# Fitting a minibinder to RNA pseudouridylate synthase

This site on RNA pseudouridylate synthase posed a problem of mixed chemistry. Its strands and loops presented nonpolar side chains among charged groups and exposed backbone, so a binder had to cover greasy surface without leaving polar atoms short of partners. Variants of a 68-residue minibinder were each made from, and compared with, the best design so far. Binding was never measured, and all structures and outcomes came from computational prediction.

Target sequence: MNIKIIFEDKDILVVEKPPKVPCQSDKTSDDNMMSILNRPYLGLIHRLDRPVGGVMVYAKNEKTNSFLSKEVSSRRLYKEYLTVVCGKPENNEGELKDYLKKLRTINMSKVVDEKTPGAKEAILEYKVLESKDTEEYGTLSLIKVILKTGRHHQIRVQLSNAGFPIWGDNKYNKTFVKKKGWTQIALWAYRIRFNHPKEKQYMDFTSMPYDEYPWNLF

Starting binder: MTDEEAYAEIERRLGRKLTPRLKLMYRIRKKVIRADPDNPPDPNYFQKMTGGNFSAEGRRIVIELLRR

Predicted starting complex, target first:
Amino acid sequence: MNIKIIFEDKDILVVEKPPKVPCQSDKTSDDNMMSILNRPYLGLIHRLDRPVGGVMVYAKNEKTNSFLSKEVSSRRLYKEYLTVVCGKPENNEGELKDYLKKLRTINMSKVVDEKTPGAKEAILEYKVLESKDTEEYGTLSLIKVILKTGRHHQIRVQLSNAGFPIWGDNKYNKTFVKKKGWTQIALWAYRIRFNHPKEKQYMDFTSMPYDEYPWNLF
Amino acid sequence: MTDEEAYAEIERRLGRKLTPRLKLMYRIRKKVIRADPDNPPDPNYFQKMTGGNFSAEGRRIVIELLRR
């Protein structure tokens, strides 16, 4: 499998993760991004869910790994996503602030009260870019999401909790939970922005979803 | 400018036809940029791209057209 390389220098490797490829090894023994990319050094800075595709950055040395990890933990790595949801939010833009808890035994997250043990703050902003009526799925909306935090399944859980779950999400969208066969979740890591570890330059990379339903409605 | 007019202009400047994926990329970039005009993607990071469907020049052209 060939991974699309968006940008590479001595310090960073920016790639498009294809859907269904894990960011690192997991229990399935499937090929993962790090094994496929195969560099002398690759540092995992941030991750995407296995089914989710889009833009990612890897560190190519220890100093870069340390630098970018600090940028992530201090929320200076900027992330935008594109998604197609079922429904249309009442407001064309907004902020969702919730507290999430990871349920490790079922590999899901849920919205909980702030005081719940293990609750972590989850913040995202969204803008509705366009909505289209469909015969099979009702209204579908193309939405841009700006992440302020990076909690497990954050976008999927928060959008579902707000009443407009992601098209194709077999964990958080009732229309797809028991659907036979694979449906590709309509969630794409569209854009990352971050400081280069050595150059005085603010980097900005994008990646676009595939030409397939429901993306090609818009 | 209509989407079809934009496709034709991009094809003229690049000297090649746009695939359906490249047309989709244009339409979505248009919507993203118009929704947040003060924060457009920076075209200058596309220089030595490998394996991409869109050259650095093509991405620069698209972003220029959408800022007009």

## The binder's loop and adjoining helix

The first variant had arginine in place of Asp42 and leucine in place of Tyr45. In the binder's loop, Asp42 had rested on target Asp204 and hydrogen-bonded to it through its own backbone, while Tyr45 had lain along target Tyr202 to Phe205 and bonded to the Tyr202 backbone. The pair had a neutral influence on predicted binding. Arg42 kept the backbone bond, whereas Leu45 made no lasting contact, suggesting that the aromatic ring was dispensable.

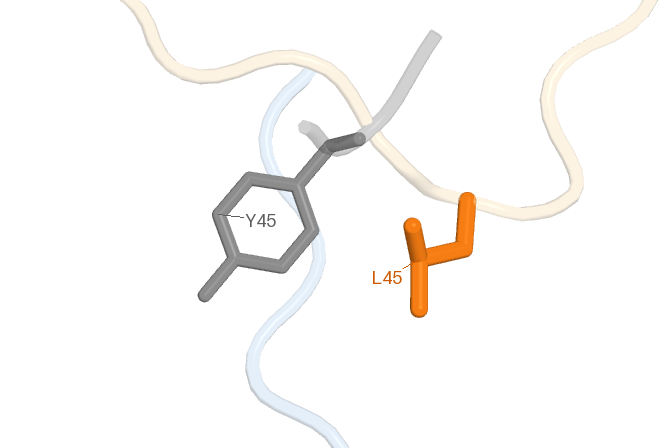
Leucine in place of Tyr45, with the old binder overlaid on the new pose, the old side chain gray and the new orange; target residues, blue in other close-ups, are too distant to appear. Dashes in these pictures mark polar contacts in a single prediction; some don't hold up in repeat predictions, and the text doesn't count them.

Next came aspartate in place of Asn39, a loop residue hydrogen-bonded to target Tyr78, Arg191 and Arg193. The net result was essentially unaffected binding in the model. Asp39 formed a salt bridge with target Arg191 but sat near target Glu80, so the new attraction probably just offset the repulsion and the lost bonds.

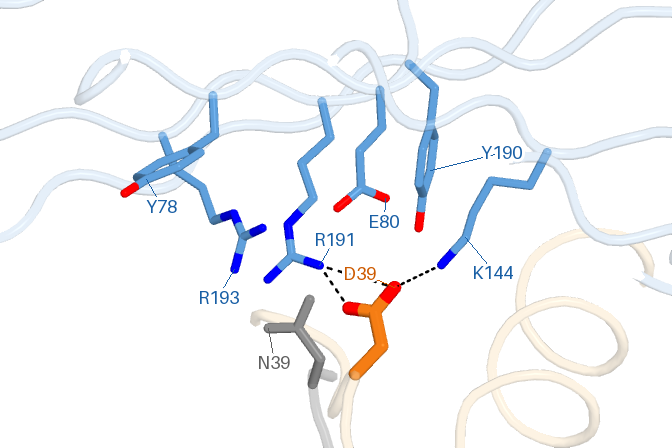
Aspartate in place of Asn39, near target Tyr78, Glu80, Arg191 and Arg193.

Alanine in place of Tyr45 removed the ring lying along target Tyr202 to Phe205. After this change, predicted affinity was about the same. Ala45 only grazed target Asp204, again implying that tyrosine's broad contact brought little net benefit.

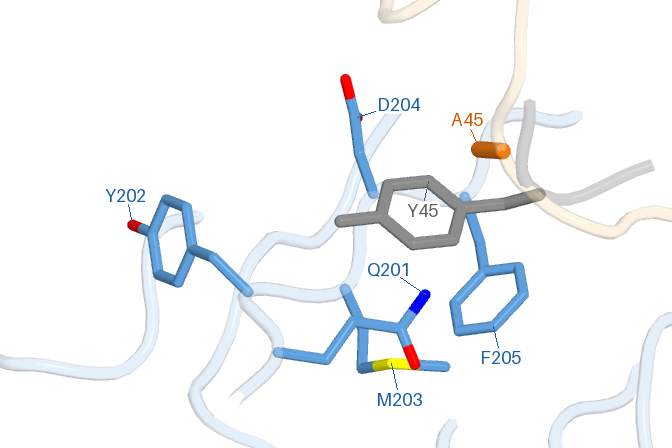
Alanine in place of Tyr45, beside target Gln201 to Phe205.

In the binder's second helix, glycine in place of Lys31 removed a side chain that lay against target Leu129 and Glu130 and paired with the latter's charge. With glycine there, predicted affinity fell sharply. No reliable bound arrangement emerged, but lost packing and glycine's tendency to loosen helices were plausible causes.

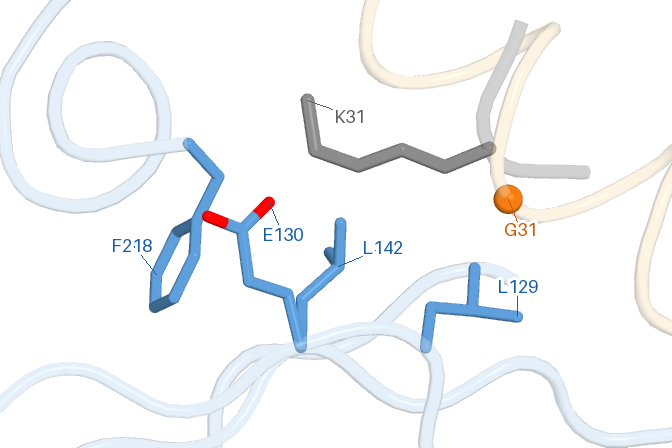
Glycine in place of Lys31, with target Leu129, Glu130, Leu142 and Phe218.

Another variant combined methionine in place of Ala35 with valine in place of Phe46. The helical Ala35 had bonded through its backbone to target Lys127, and Phe46, in the loop, had brushed target Thr206. Together the changes disfavored predicted binding. Met35 leaned on target Leu129, Val46 scarcely reached target Phe7, and binder Asn39 lost its bond to target Tyr78. Other contacts were gained, however, leaving both the cause and the responsible change unclear.

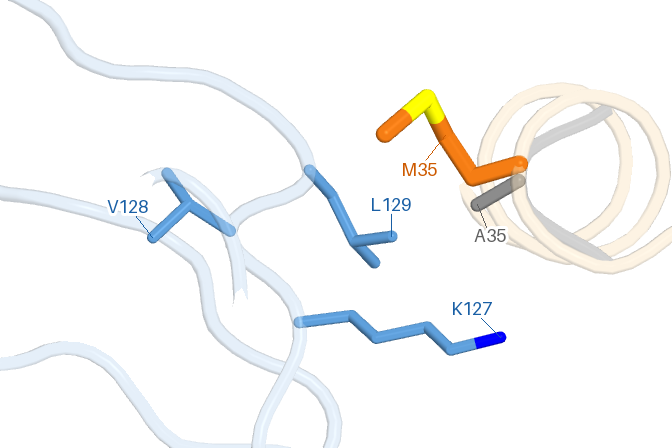
Methionine in place of Ala35, beside target Lys127, Val128 and Leu129.

Tryptophan in place of Thr50 altered a loop residue that had hydrogen-bonded to the backbone of target Ile5. On balance, modelled binding was unaffected. Trp50 found no consistent partner, so the threonine's bond had probably been worth little.

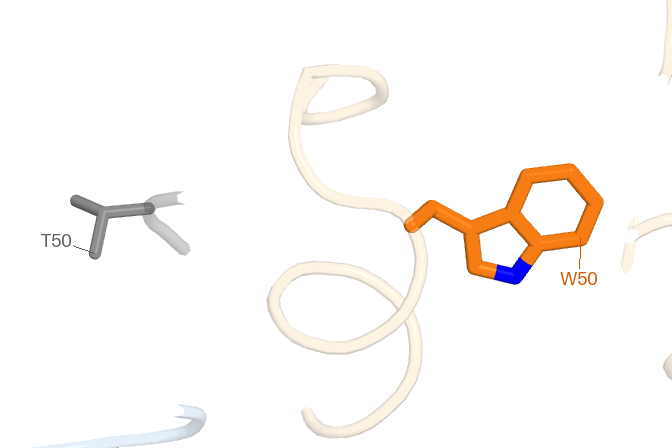
Tryptophan in place of Thr50, with the old binder overlaid on the new pose and no target residue near enough to draw.

Leucine in place of Lys31 removed the charge facing target Glu130 at the position that also touched target Leu129. Afterward, computed affinity was much the same. Leu31 nestled against both residues without a salt bridge. Set beside the glycine result, this suggested that a substantial, helix-friendly side chain mattered more than charge.

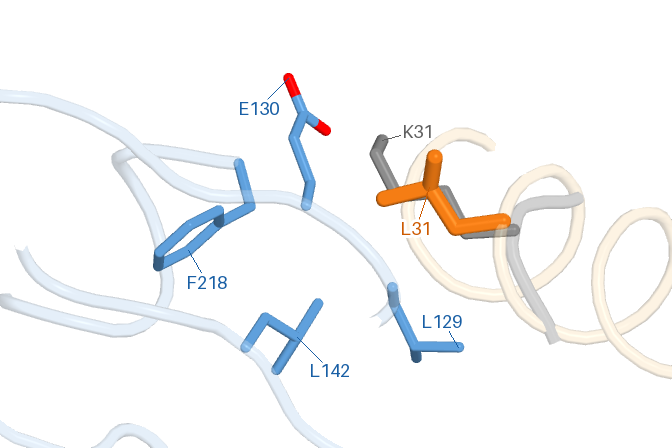
Leucine in place of Lys31, with target Leu129, Glu130, Leu142 and Phe218.

## The helix face around target Met208

Lysine in place of Ile28 came together with arginine in place of Phe46. Ile28, on the second helix, had rested against target Met208, while Phe46 had lightly touched target Thr206. When both entered the binder, predicted affinity dropped steeply, and the complex could not be placed with confidence. Forcing a charge into a nonpolar patch at position 28 was a likely cause, although neither change was tested alone.

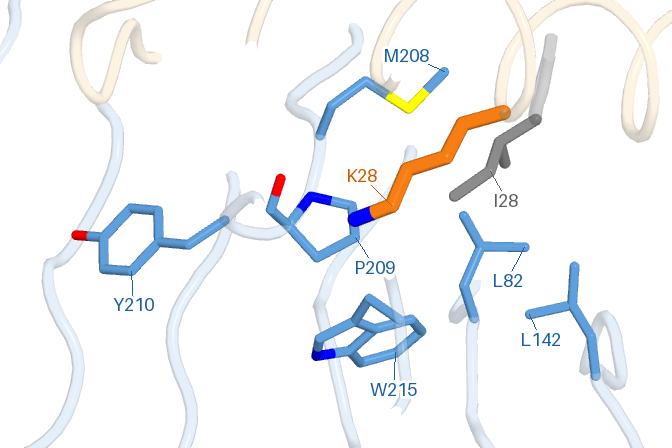
Lysine in place of Ile28, overlaid on the earlier pose among target Leu82, Leu142, Met208 and Trp215.

Asparagine in place of Met25 shortened another helix side chain that touched target Met208. This change favored predicted binding, and the variant replaced the starting binder as the best design so far. Asn25 still met Met208, while binder Pro20 reached target Asp211, binder Arg21 bonded to the backbone of target Pro209, and binder Ile28 reached target Leu142. The smaller residue may have let the helix settle more closely.

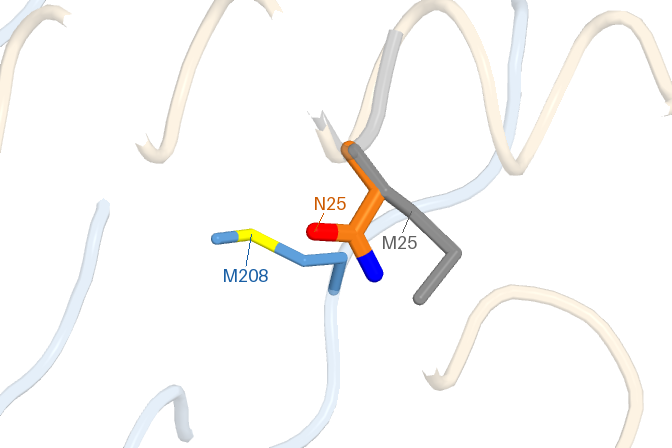
Asparagine in place of Met25, against target Met208.

On that background came glycine in place of Leu24 and tryptophan in place of Asp36. Leu24, in the helix, had contacted target Asp211 and Trp215, and Asp36, in the loop, had formed salt bridges with target Lys127 and Lys144. The upshot was far poorer predicted binding. No dependable pose was available to explain it, and lost packing, a floppier helix or broken charge pairs could each have contributed.

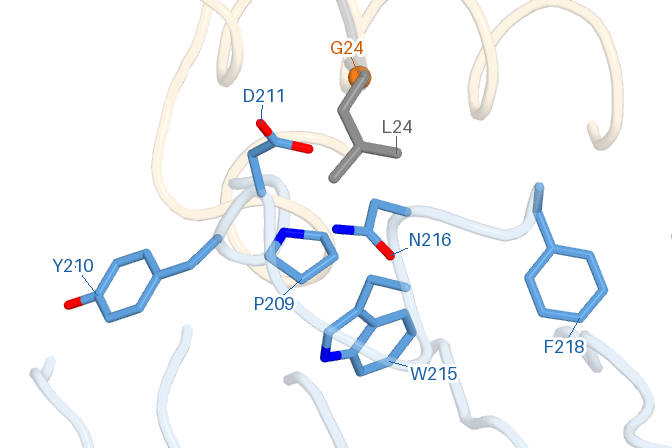
Glycine in place of Leu24, overlaid on the earlier pose near target Asp211, Trp215 and Phe218.

Methionine in place of Arg29 changed a helix residue that had hydrogen-bonded to target Thr206 and lain against target Met208. After this change, predicted affinity was higher, and Met29 was carried forward with Asn25. It kept the Met208 contact, while binder Lys48 and Asn53 gained bonds to the backbones of target Ile6 and Met208, respectively. An uncharged side chain probably suited this greasy surface better and may have let the neighboring binder segment approach.

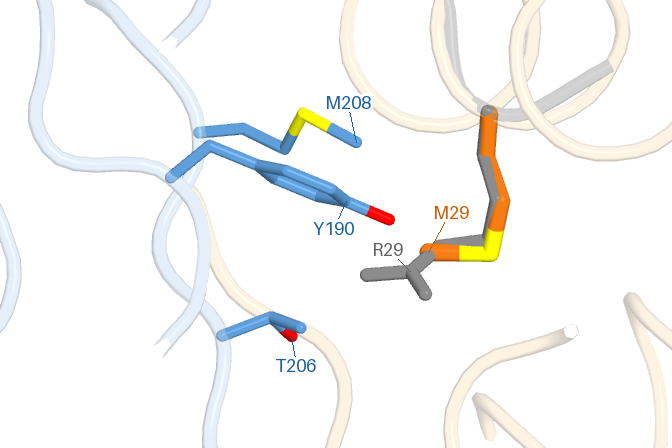
Methionine in place of Arg29, with target Tyr190, Thr206 and Met208.

## The loop along the target's strands

Aspartate in place of Gly51 added a charge at a loop position with no persistent target contact. Its influence on predicted binding was neutral, and it was not retained. Asp51 paired with target Lys4, but binder Asn39 lost its bond to target Arg193. Competition from water may also have limited the salt bridge's value.

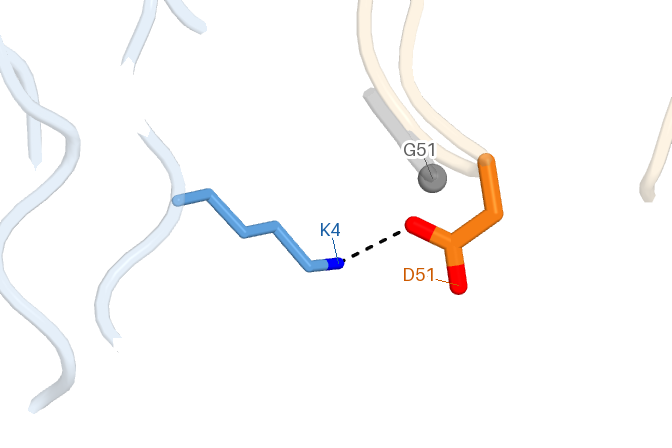
Aspartate in place of Gly51, near target Lys4.

Serine in place of Tyr45 removed a ring that now lay on target Met203, Asp204 and Phe205. The result was improved binding in the model, and serine was kept. Ser45 touched target Asp204 and hydrogen-bonded to its backbone, while binder Asn39 exchanged target Arg193 for Tyr78 and Glu80. Since alanine had been neutral, as had leucine in its pair, the short hydroxyl-bearing side chain seemed more important than simple removal of the ring, though those variants had a different background.

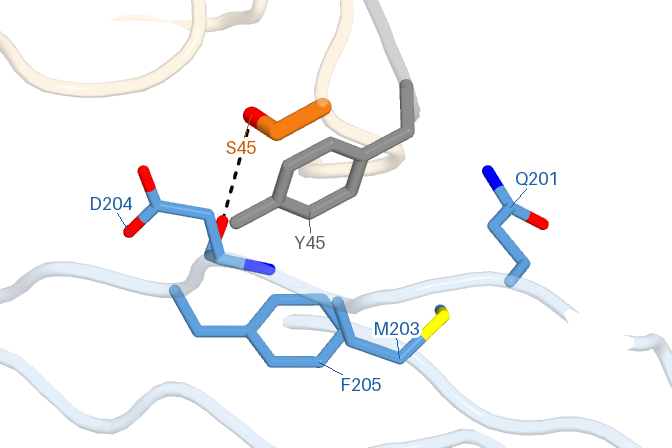
Serine in place of Tyr45, beside target Gln201, Met203, Asp204 and Phe205.

Proline in place of Gln47 altered a loop residue that had touched target Ile6 and bonded to both the backbone and side chain of target Thr206. With proline installed, expected affinity fell, so glutamine stayed. Pro47 had no stable contact, and binder Ile28 parted from target Leu142. Proline's inability to donate hydrogen bonds probably cost the loop an anchor.

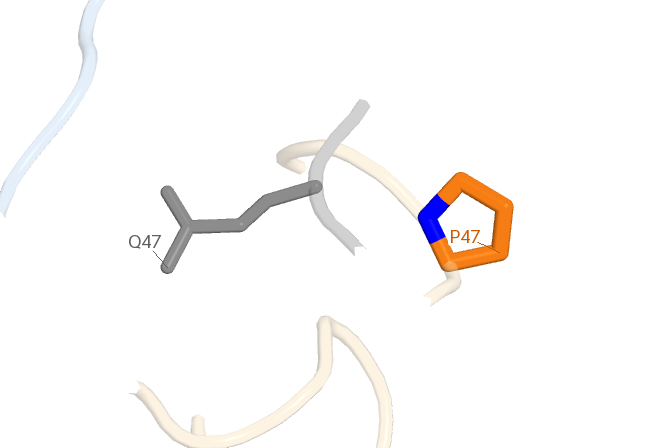
Proline in place of Gln47, with the old binder overlaid on the new pose and no target residue within drawing range.

Proline in place of Phe46 was combined with alanine in place of Leu66. Phe46 by now rested on target Phe7, whereas Leu66, in the third helix, had no regular target partner. The pair favored predicted binding and was retained. Pro46 touched target Phe7 and Met203, binder Met29 reached target Tyr190, and binder Gly52 took over from Asn53 in bonding to the backbone of target Met208. Proline may have steadied a well-fitting loop shape, but its effect could not be separated from that of Ala66.

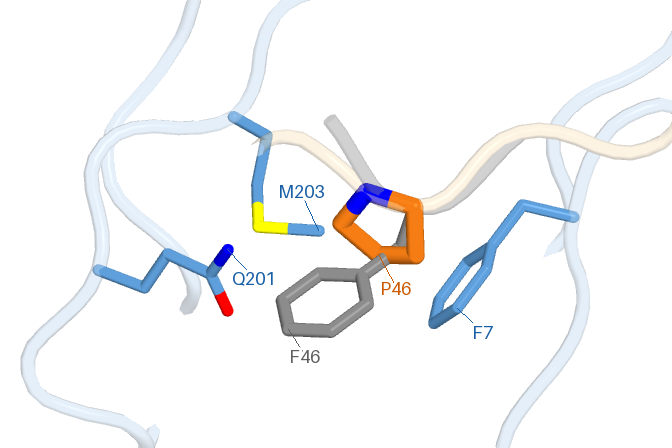
Proline in place of Phe46, with target Phe7, Gln201 and Met203.

## The whole interface

The best design overall carried Asn25, Met29, Ser45, Pro46 and Ala66. Its interface was modelled with confidence, and it ranked far above the start in predicted binding.

Final binder: MTDEEAYAEIERRLGRKLTPRLKLNYRIMKKVIRADPDNPPDPNSPQKMTGGNFSAEGRRIVIELARR

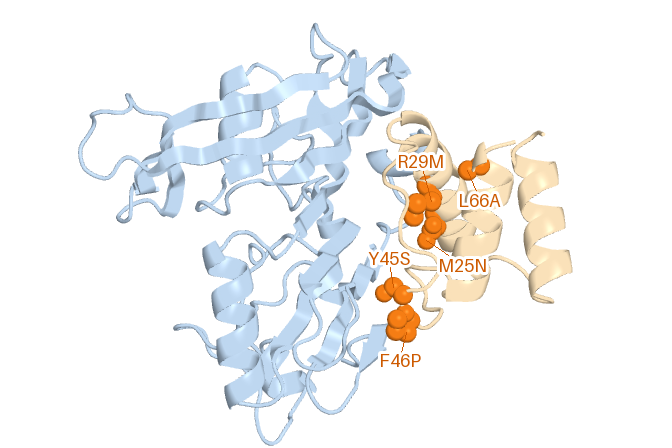
The final complex, with the target pale blue, the binder pale orange and side chains that differ from the start as orange spheres.

The predictions favored a binder helix with nonpolar Leu24, Ile28, Met29 and Val32 covering the target surface formed by Trp215, Leu82, Leu142, Met208 and Tyr190. On that helix, compact asparagine suited position 25, and either lysine or leucine served at 31. Binder Arg21 paired with target Glu16, and binder Asp36 with target Lys127 and Lys144, although neither was tested alone.

In the binder's loop, the predictions favored hydrogen bonds to the target's strand backbone, from serine at 45 and glutamine at 47, possibly helped by proline at 46. New salt bridges at 39 and 51 offered no clear gain. The changes to avoid were glycine at 31 and proline at 47 and, on the weaker evidence of paired changes, glycine at 24, positive charge at 28 or 46, valine at 46, and added bulk at 35 or 36.